Fitting a nanobody to the helical face of an ABM domain protein

A surface that mixes hydrocarbon with charge poses a double problem: a binder has to cover the greasy parts without stranding polar groups that would otherwise be in water. The site here, on an ABM domain-containing protein from Pacificibacter, is such a surface. Its helices offer alanine, isoleucine and leucine alongside serine, lysine and glutamate, and neighboring strands add valine and methionine.

The target sequence: MKNIQIVETVTFRSFAGGNPQAVAQASNAMTPFLVRQTGFISRRLPVGDDGIWLDHVQWANMDAAQAAAKAISSAPKAETLLALIDIQSATMRHDTLINAQAT

The starting nanobody, 119 residues long: EVQLQESGGGLVQAGGSLRLSCAASGRTSGVYYTGWFRQAPGKEREFVAEIDLFGGSIYYADSVKGRFTISRDNAKNTVYLQMNSLKPEDTAVYYCAAQRLRSDDYDYWGQGTQVTVSS

Numbering is sequential along each chain, with no antibody scheme applied. All structures and binding effects here, however believable, are computed and have not been measured.

At the start, the binder's Y32 in CDR1 hydrogen-bonds to the backbone of target A69. F54 in CDR2 lies against a hydrophobic patch, while L101 and R102 in CDR3 meet the target between S73 and L82. Substitutions are always in the binder, and each variant is compared with the baseline, the best design so far.

The first variant is L53I+G56H. L53 rests on target I87, while G56 only grazes target Q66, A69, M92 and H94. The result is a predicted loss. No reliable bound structure emerges; histidine may be too bulky for the space beside the glycine.

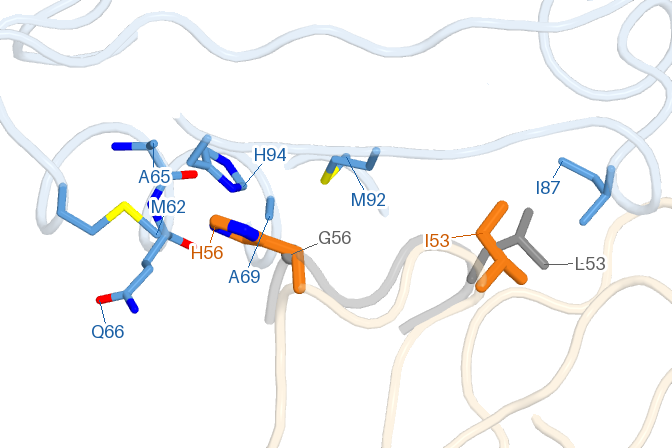
G56H and L53I near target A69, I87, M92 and H94, with old side chains gray, new ones orange and target residues blue. Each close-up shows one of several predicted models, with close polar atoms joined by dashes; the text follows the consensus of the predictions, so the two can differ.

D52Y+G56T+L101R changes the same glycine, an aspartate that skims target A69, and a leucine lying on target S73, E79 and L82. It is computed to be strongly unfavorable. The binder's placement becomes uncertain, so the contacts cannot say which substitution is responsible.

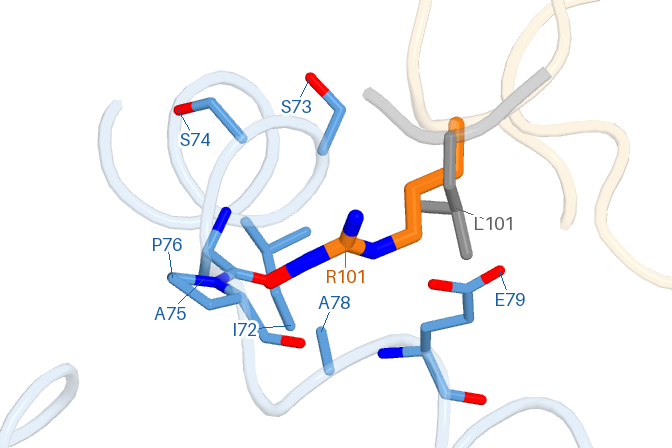
L101R beside target S73, A78 and E79.

D52Q+F54W pairs another change at the aspartate with one at F54, which touches target V10, L82, I87, A90 and M92. A large predicted loss follows, without a dependable pose. Both side chains grow, and either could overfill its space.

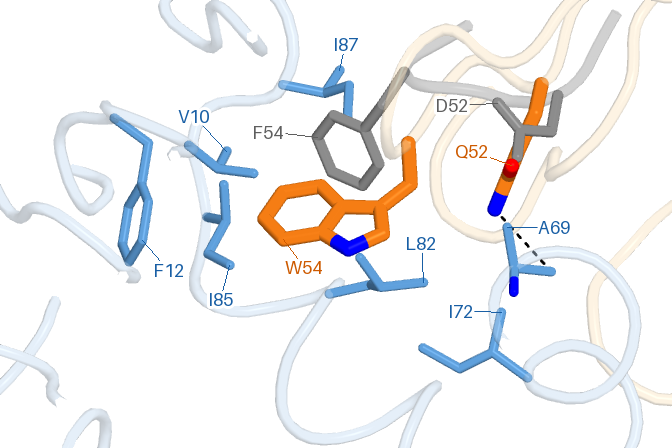
F54W and D52Q near target V10, A69, L82 and I87.

In S29F+Y33D+G56S, S29 has no steady contact, Y33 brushes target A69, K70 and S73, and G56 is again in play. This is computed to be very unfavorable. The model settles on no binding mode, leaving the cause open.

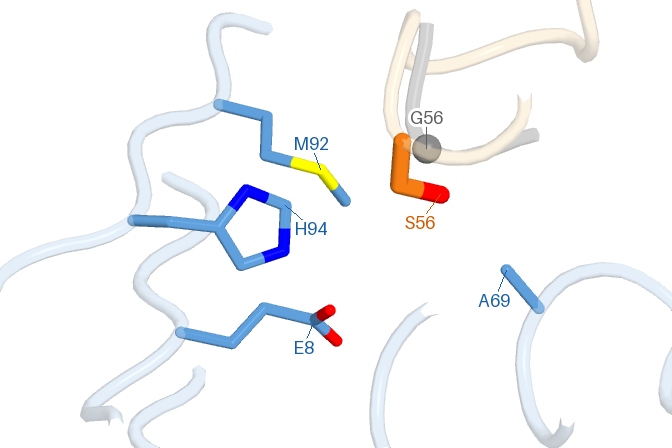
G56S beside target A69, M92 and H94.

F54E+G56Y+R100L replaces the phenylalanine on the hydrophobic patch, the glycine, and an arginine with no lasting target contact. The predicted loss is large and the pose unresolved. A carboxylate among nonpolar side chains is a likely liability, though it is not tested alone.

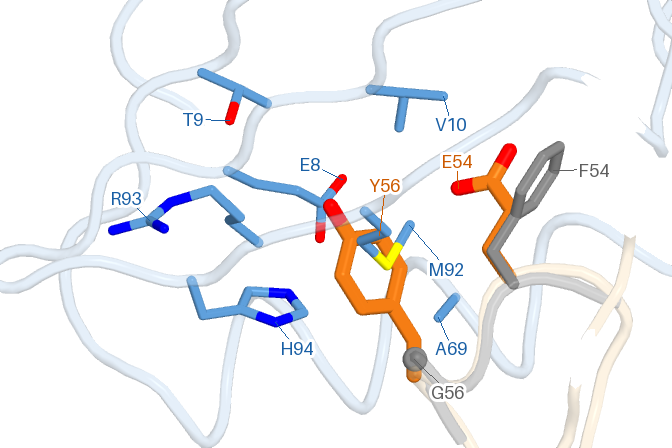
F54E and G56Y laid onto the earlier design's pose, near target V10, M92 and H94.

G56H+S57Q alters the glycine and its neighbor, a serine resting on target A69 and K70. It comes out as a heavy predicted loss. As with the earlier G56H variant, no convincing complex forms, which suggests limited room at this turn.

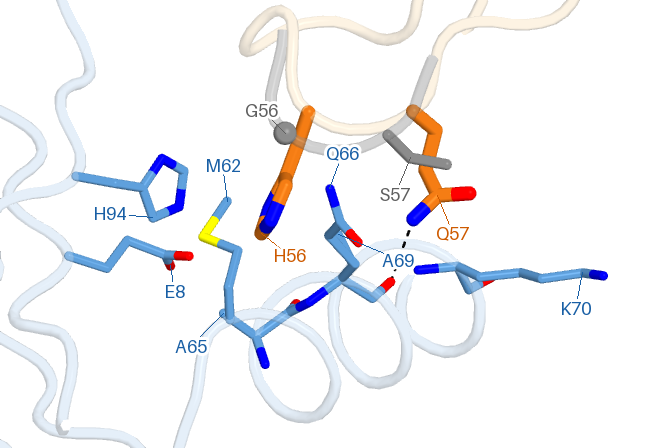
G56H and S57Q near target Q66, A69, K70 and H94.

Y32F+D52E lengthens the aspartate and changes the tyrosine that bonds to target A69 and leans on I72, S73 and L82. The pair is computed to be highly unfavorable, with no trustworthy pose. Phenylalanine lacks the hydrogen-bonding hydroxyl, a plausible cost, although D52E may contribute.

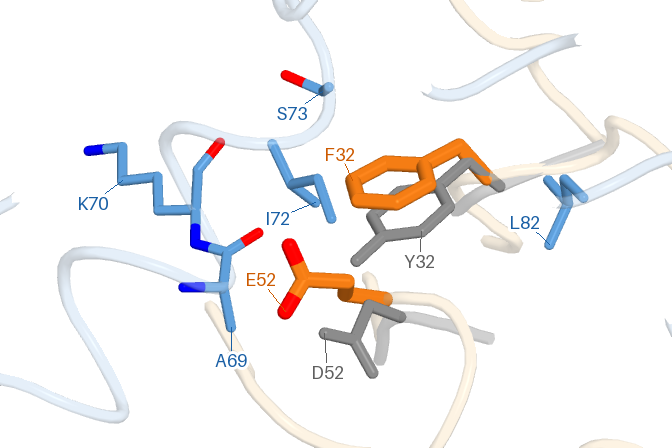
Y32F and D52E near target A69, I72, S73 and L82.

E50P+R100E changes two residues that have no steady contact with the target. The outcome is a large predicted loss, and the binder finds no clear position. Contacts do not explain this, but proline could distort the strand entering CDR2.

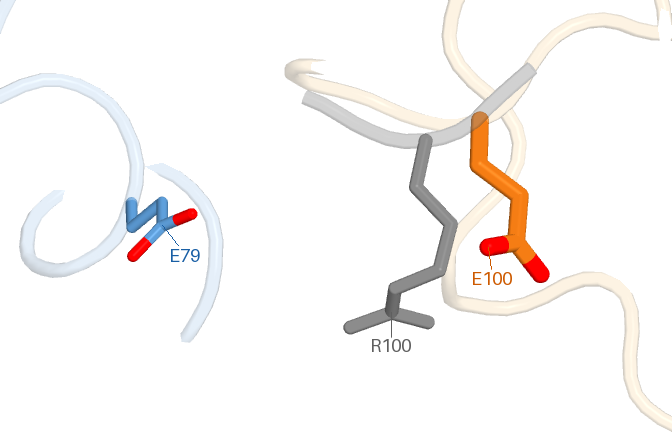
R100E with target E79.

Y32L+L101E changes two residues that both touch target S73 and L82. The calculation gives a severe predicted loss and no secure placement. Leucine cannot make the tyrosine's hydrogen bond, and glutamate could be repelled by target E79.

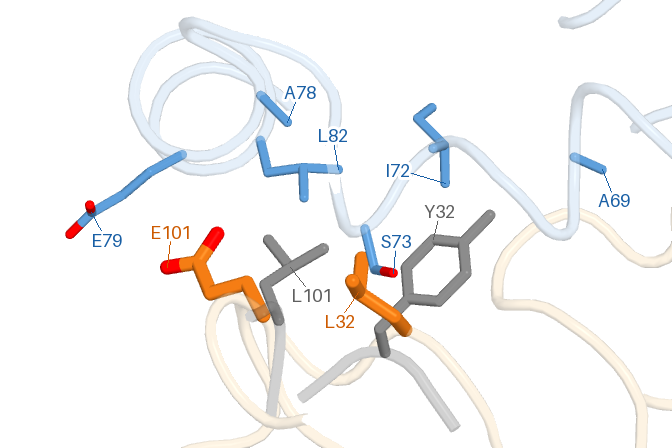
L101E and Y32L near target A69, S73, E79 and L82.

D52N+L53I+G56S revisits the aspartate by target A69, the leucine on I87 and the glycine near M92. This brings a predicted gain, and all three enter the baseline. N52 still only skims target A69, I53 meets L82, and S56 rests on M92. Elsewhere, binder Y32 packs against target A69, while Y33 reaches target K70 and E50 forms a salt bridge with it. These modest changes may let the loop settle more snugly. L53I and G56S each appeared in a losing variant, so their companions evidently matter.

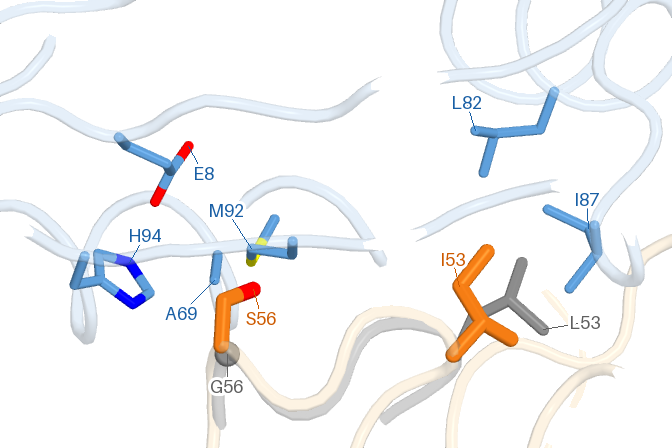
G56S and L53I near target L82, I87 and M92.

Y59F+L101F changes a tyrosine on target K70 and the leucine now touching target S73, A78, E79 and L82. It is computed to be unfavorable. F59 keeps its contact and F101 adds target I72, so the contacts do not account for the loss.

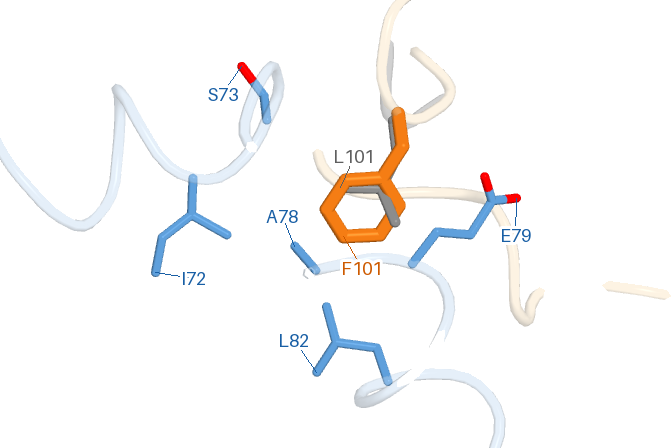
L101F among target I72, S73, A78, E79 and L82.

L101H+D105R changes that leucine again, together with an aspartate lacking any steady target contact. The pair yields a predicted gain and joins the baseline. H101 keeps the leucine's packing and adds hydrogen bonds to the backbone of target I72 and A75. Binder I53 moves from target L82 to I87, F54 reaches target I85, and N74 bonds to the backbone of target A90. Satisfying backbone groups is an appealing explanation, though R105, still without a steady contact, could help through charge.

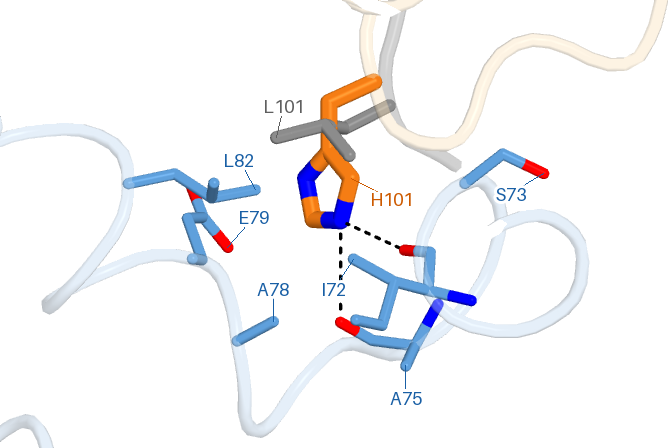
L101H beside target I72, A75, E79 and L82.

E50Q+Y59R replaces the glutamate paired with target K70 and the tyrosine now lying on target Q66 and K70. It is computed to be favorable, and both are carried forward. Neither new residue holds a steady contact, and the recent contacts with target I85 and A90 disappear. The gain has no clear explanation at the interface, but the salt bridge appears dispensable.

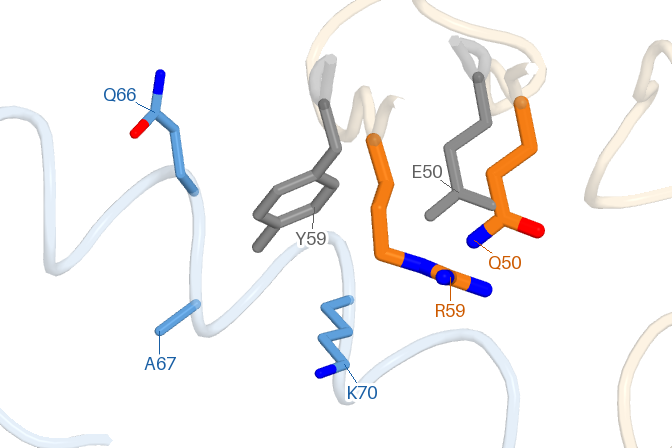
Y59R and E50Q near target Q66 and K70.

Y32M+N52F+R102Y changes the hydrogen-bonded tyrosine, the asparagine by target A69, and R102. That arginine makes a backbone-to-backbone bond with target S73, rests on P76 and pairs with E79. The predicted loss is large, with no credible pose. Removing two polar anchors while adding bulk at binder position 52 may be too much.

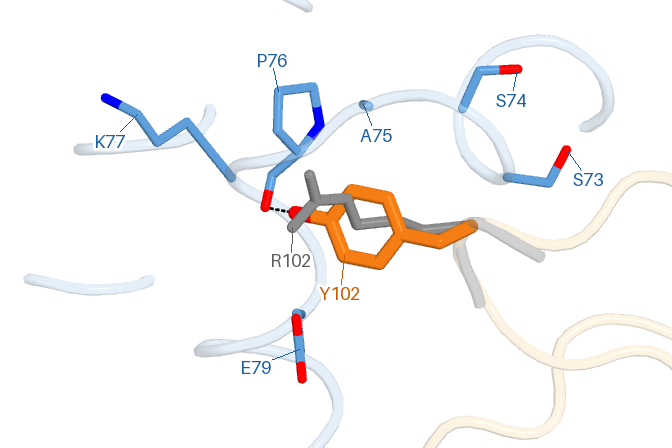
R102Y beside target S73, P76 and E79.

Y33D+R102I changes the same arginine and the tyrosine now resting on target S73. A steep predicted loss results. I102 keeps the backbone bond and touches target S74, A75 and P76, but cannot form the salt bridge. D33 scarcely reaches target S73, and binder F54 leaves target I87. Both the lost charge pair and the thinner packing could matter.

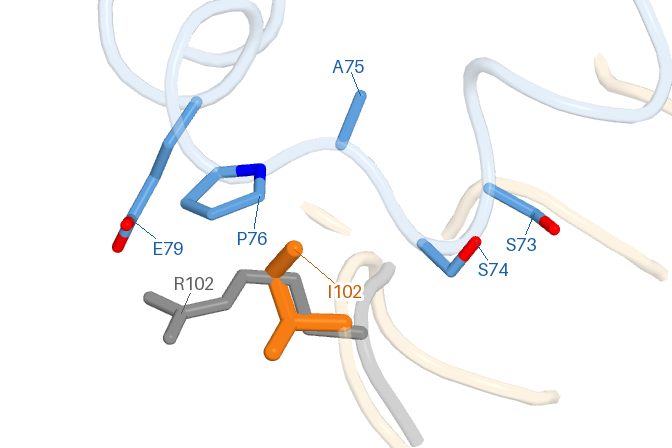
R102I beside target S73, S74, P76 and E79.

S57M+H101M replaces the serine on target A69 and the histidine bonded to the target backbone. This is computed to be unfavorable. M57 adds target Q66, and M101 preserves the packing but loses both hydrogen bonds. Nearby contacts shuffle, with binder I53 and F54 gaining target L82 while S56 leaves target M92. Packing alone seems a poor replacement for histidine's polar ring.

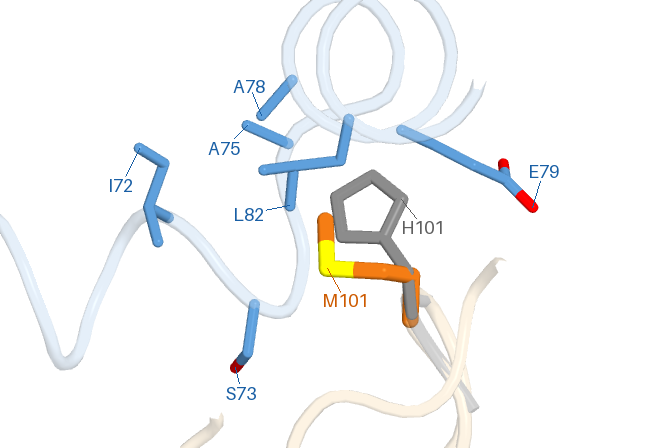
H101M among target I72, A75, E79 and L82.

Y33F+S57L+H101N alters the tyrosine on target S73 along with the same serine and histidine. The variant suffers a large predicted loss. N101 touches only target S73 and L82, without the backbone bonds. F33 pulls back, L57 shifts to target K70, and binder Y32 and S56 lose target L82 and M92, respectively. Polarity without histidine's shape may be insufficient.

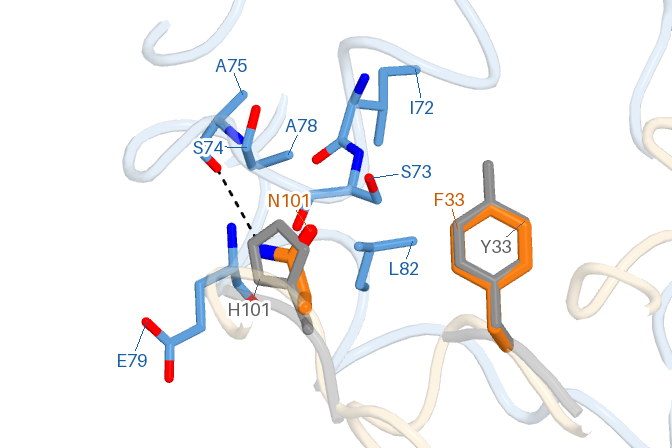
H101N and Y33F near target I72, S73, A75 and L82.

I53R+S57D changes the isoleucine on target I87 and the serine on target A69. The outcome is a predicted loss. Yet R53 keeps target I87 and both packs against and bonds to L82, D57 touches target K70, and binder F54 and R102 gain contacts. The cost of pulling charged groups out of water may outweigh these additions.

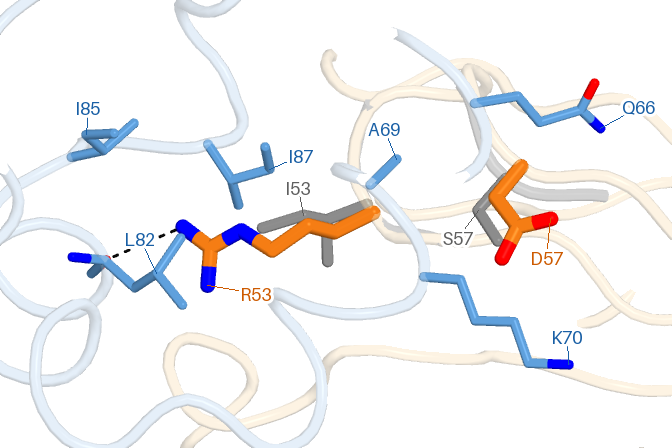
I53R and S57D near target K70, L82 and I87.

S29F+N52T+S56I changes a serine grazing target A83, the asparagine skimming A69 and the serine on M92. It is computed to be strongly unfavorable. F29 settles on target A83, and I56 spreads across target Q66, A69, M92 and H94, while T52 and binder S57 lose touch with A69. The branched isoleucine may be pushing the loop out of place.

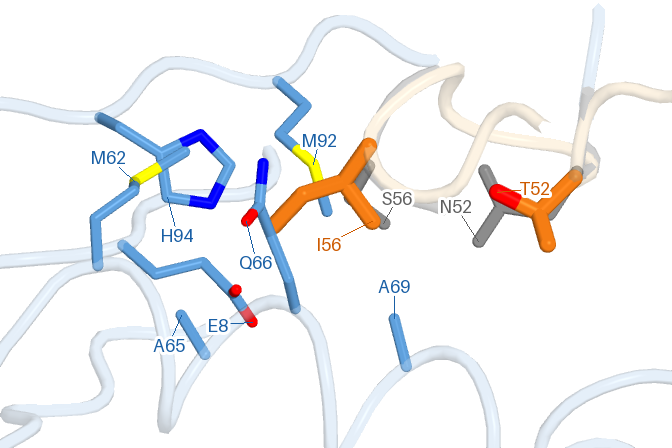
S56I and N52T near target Q66, A69, M92 and H94.

The best design overall carries E50Q+D52N+L53I+G56S+Y59R+L101H+D105R. It shows a large predicted gain over the start and has a confidently modelled interface.

Its sequence: EVQLQESGGGLVQAGGSLRLSCAASGRTSGVYYTGWFRQAPGKEREFVAQINIFGSSIRYADSVKGRFTISRDNAKNTVYLQMNSLKPEDTAVYYCAAQRHRSDRYDYWGQGTQVTVSS

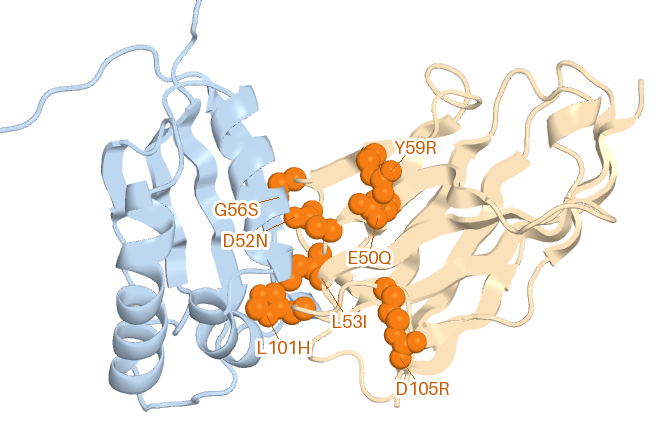
The whole final complex, with the target pale blue, the binder pale orange and side chains that differ from the start as orange spheres.

For this target, the predictions favor hydrophobic packing held in place by hydrogen bonds to the backbone. Binder Y32 bonds to target A69 while covering I72, S73 and L82, and binder Y33 also rests on S73. Histidine at binder position 101 combines packing with bonds to target I72 and A75, and arginine at 102 pairs with target E79. Binder I53 and F54 supply nonpolar surface for target V10, I87 and M92. The framework helps too, with binder N74 on target I87 and binder A75 and N77 bonding to target Q88.

Around these anchors, the predictions favor compact polar residues: asparagine at binder position 52 and serine at 56 and 57. They argue against bulk at those positions, charge at 53 or 54, and replacing Y32, Y33 or R102. Since every variant combines substitutions, these preferences remain inferences. Extra contacts alone are a poor guide, as several variants add them and still show a predicted loss.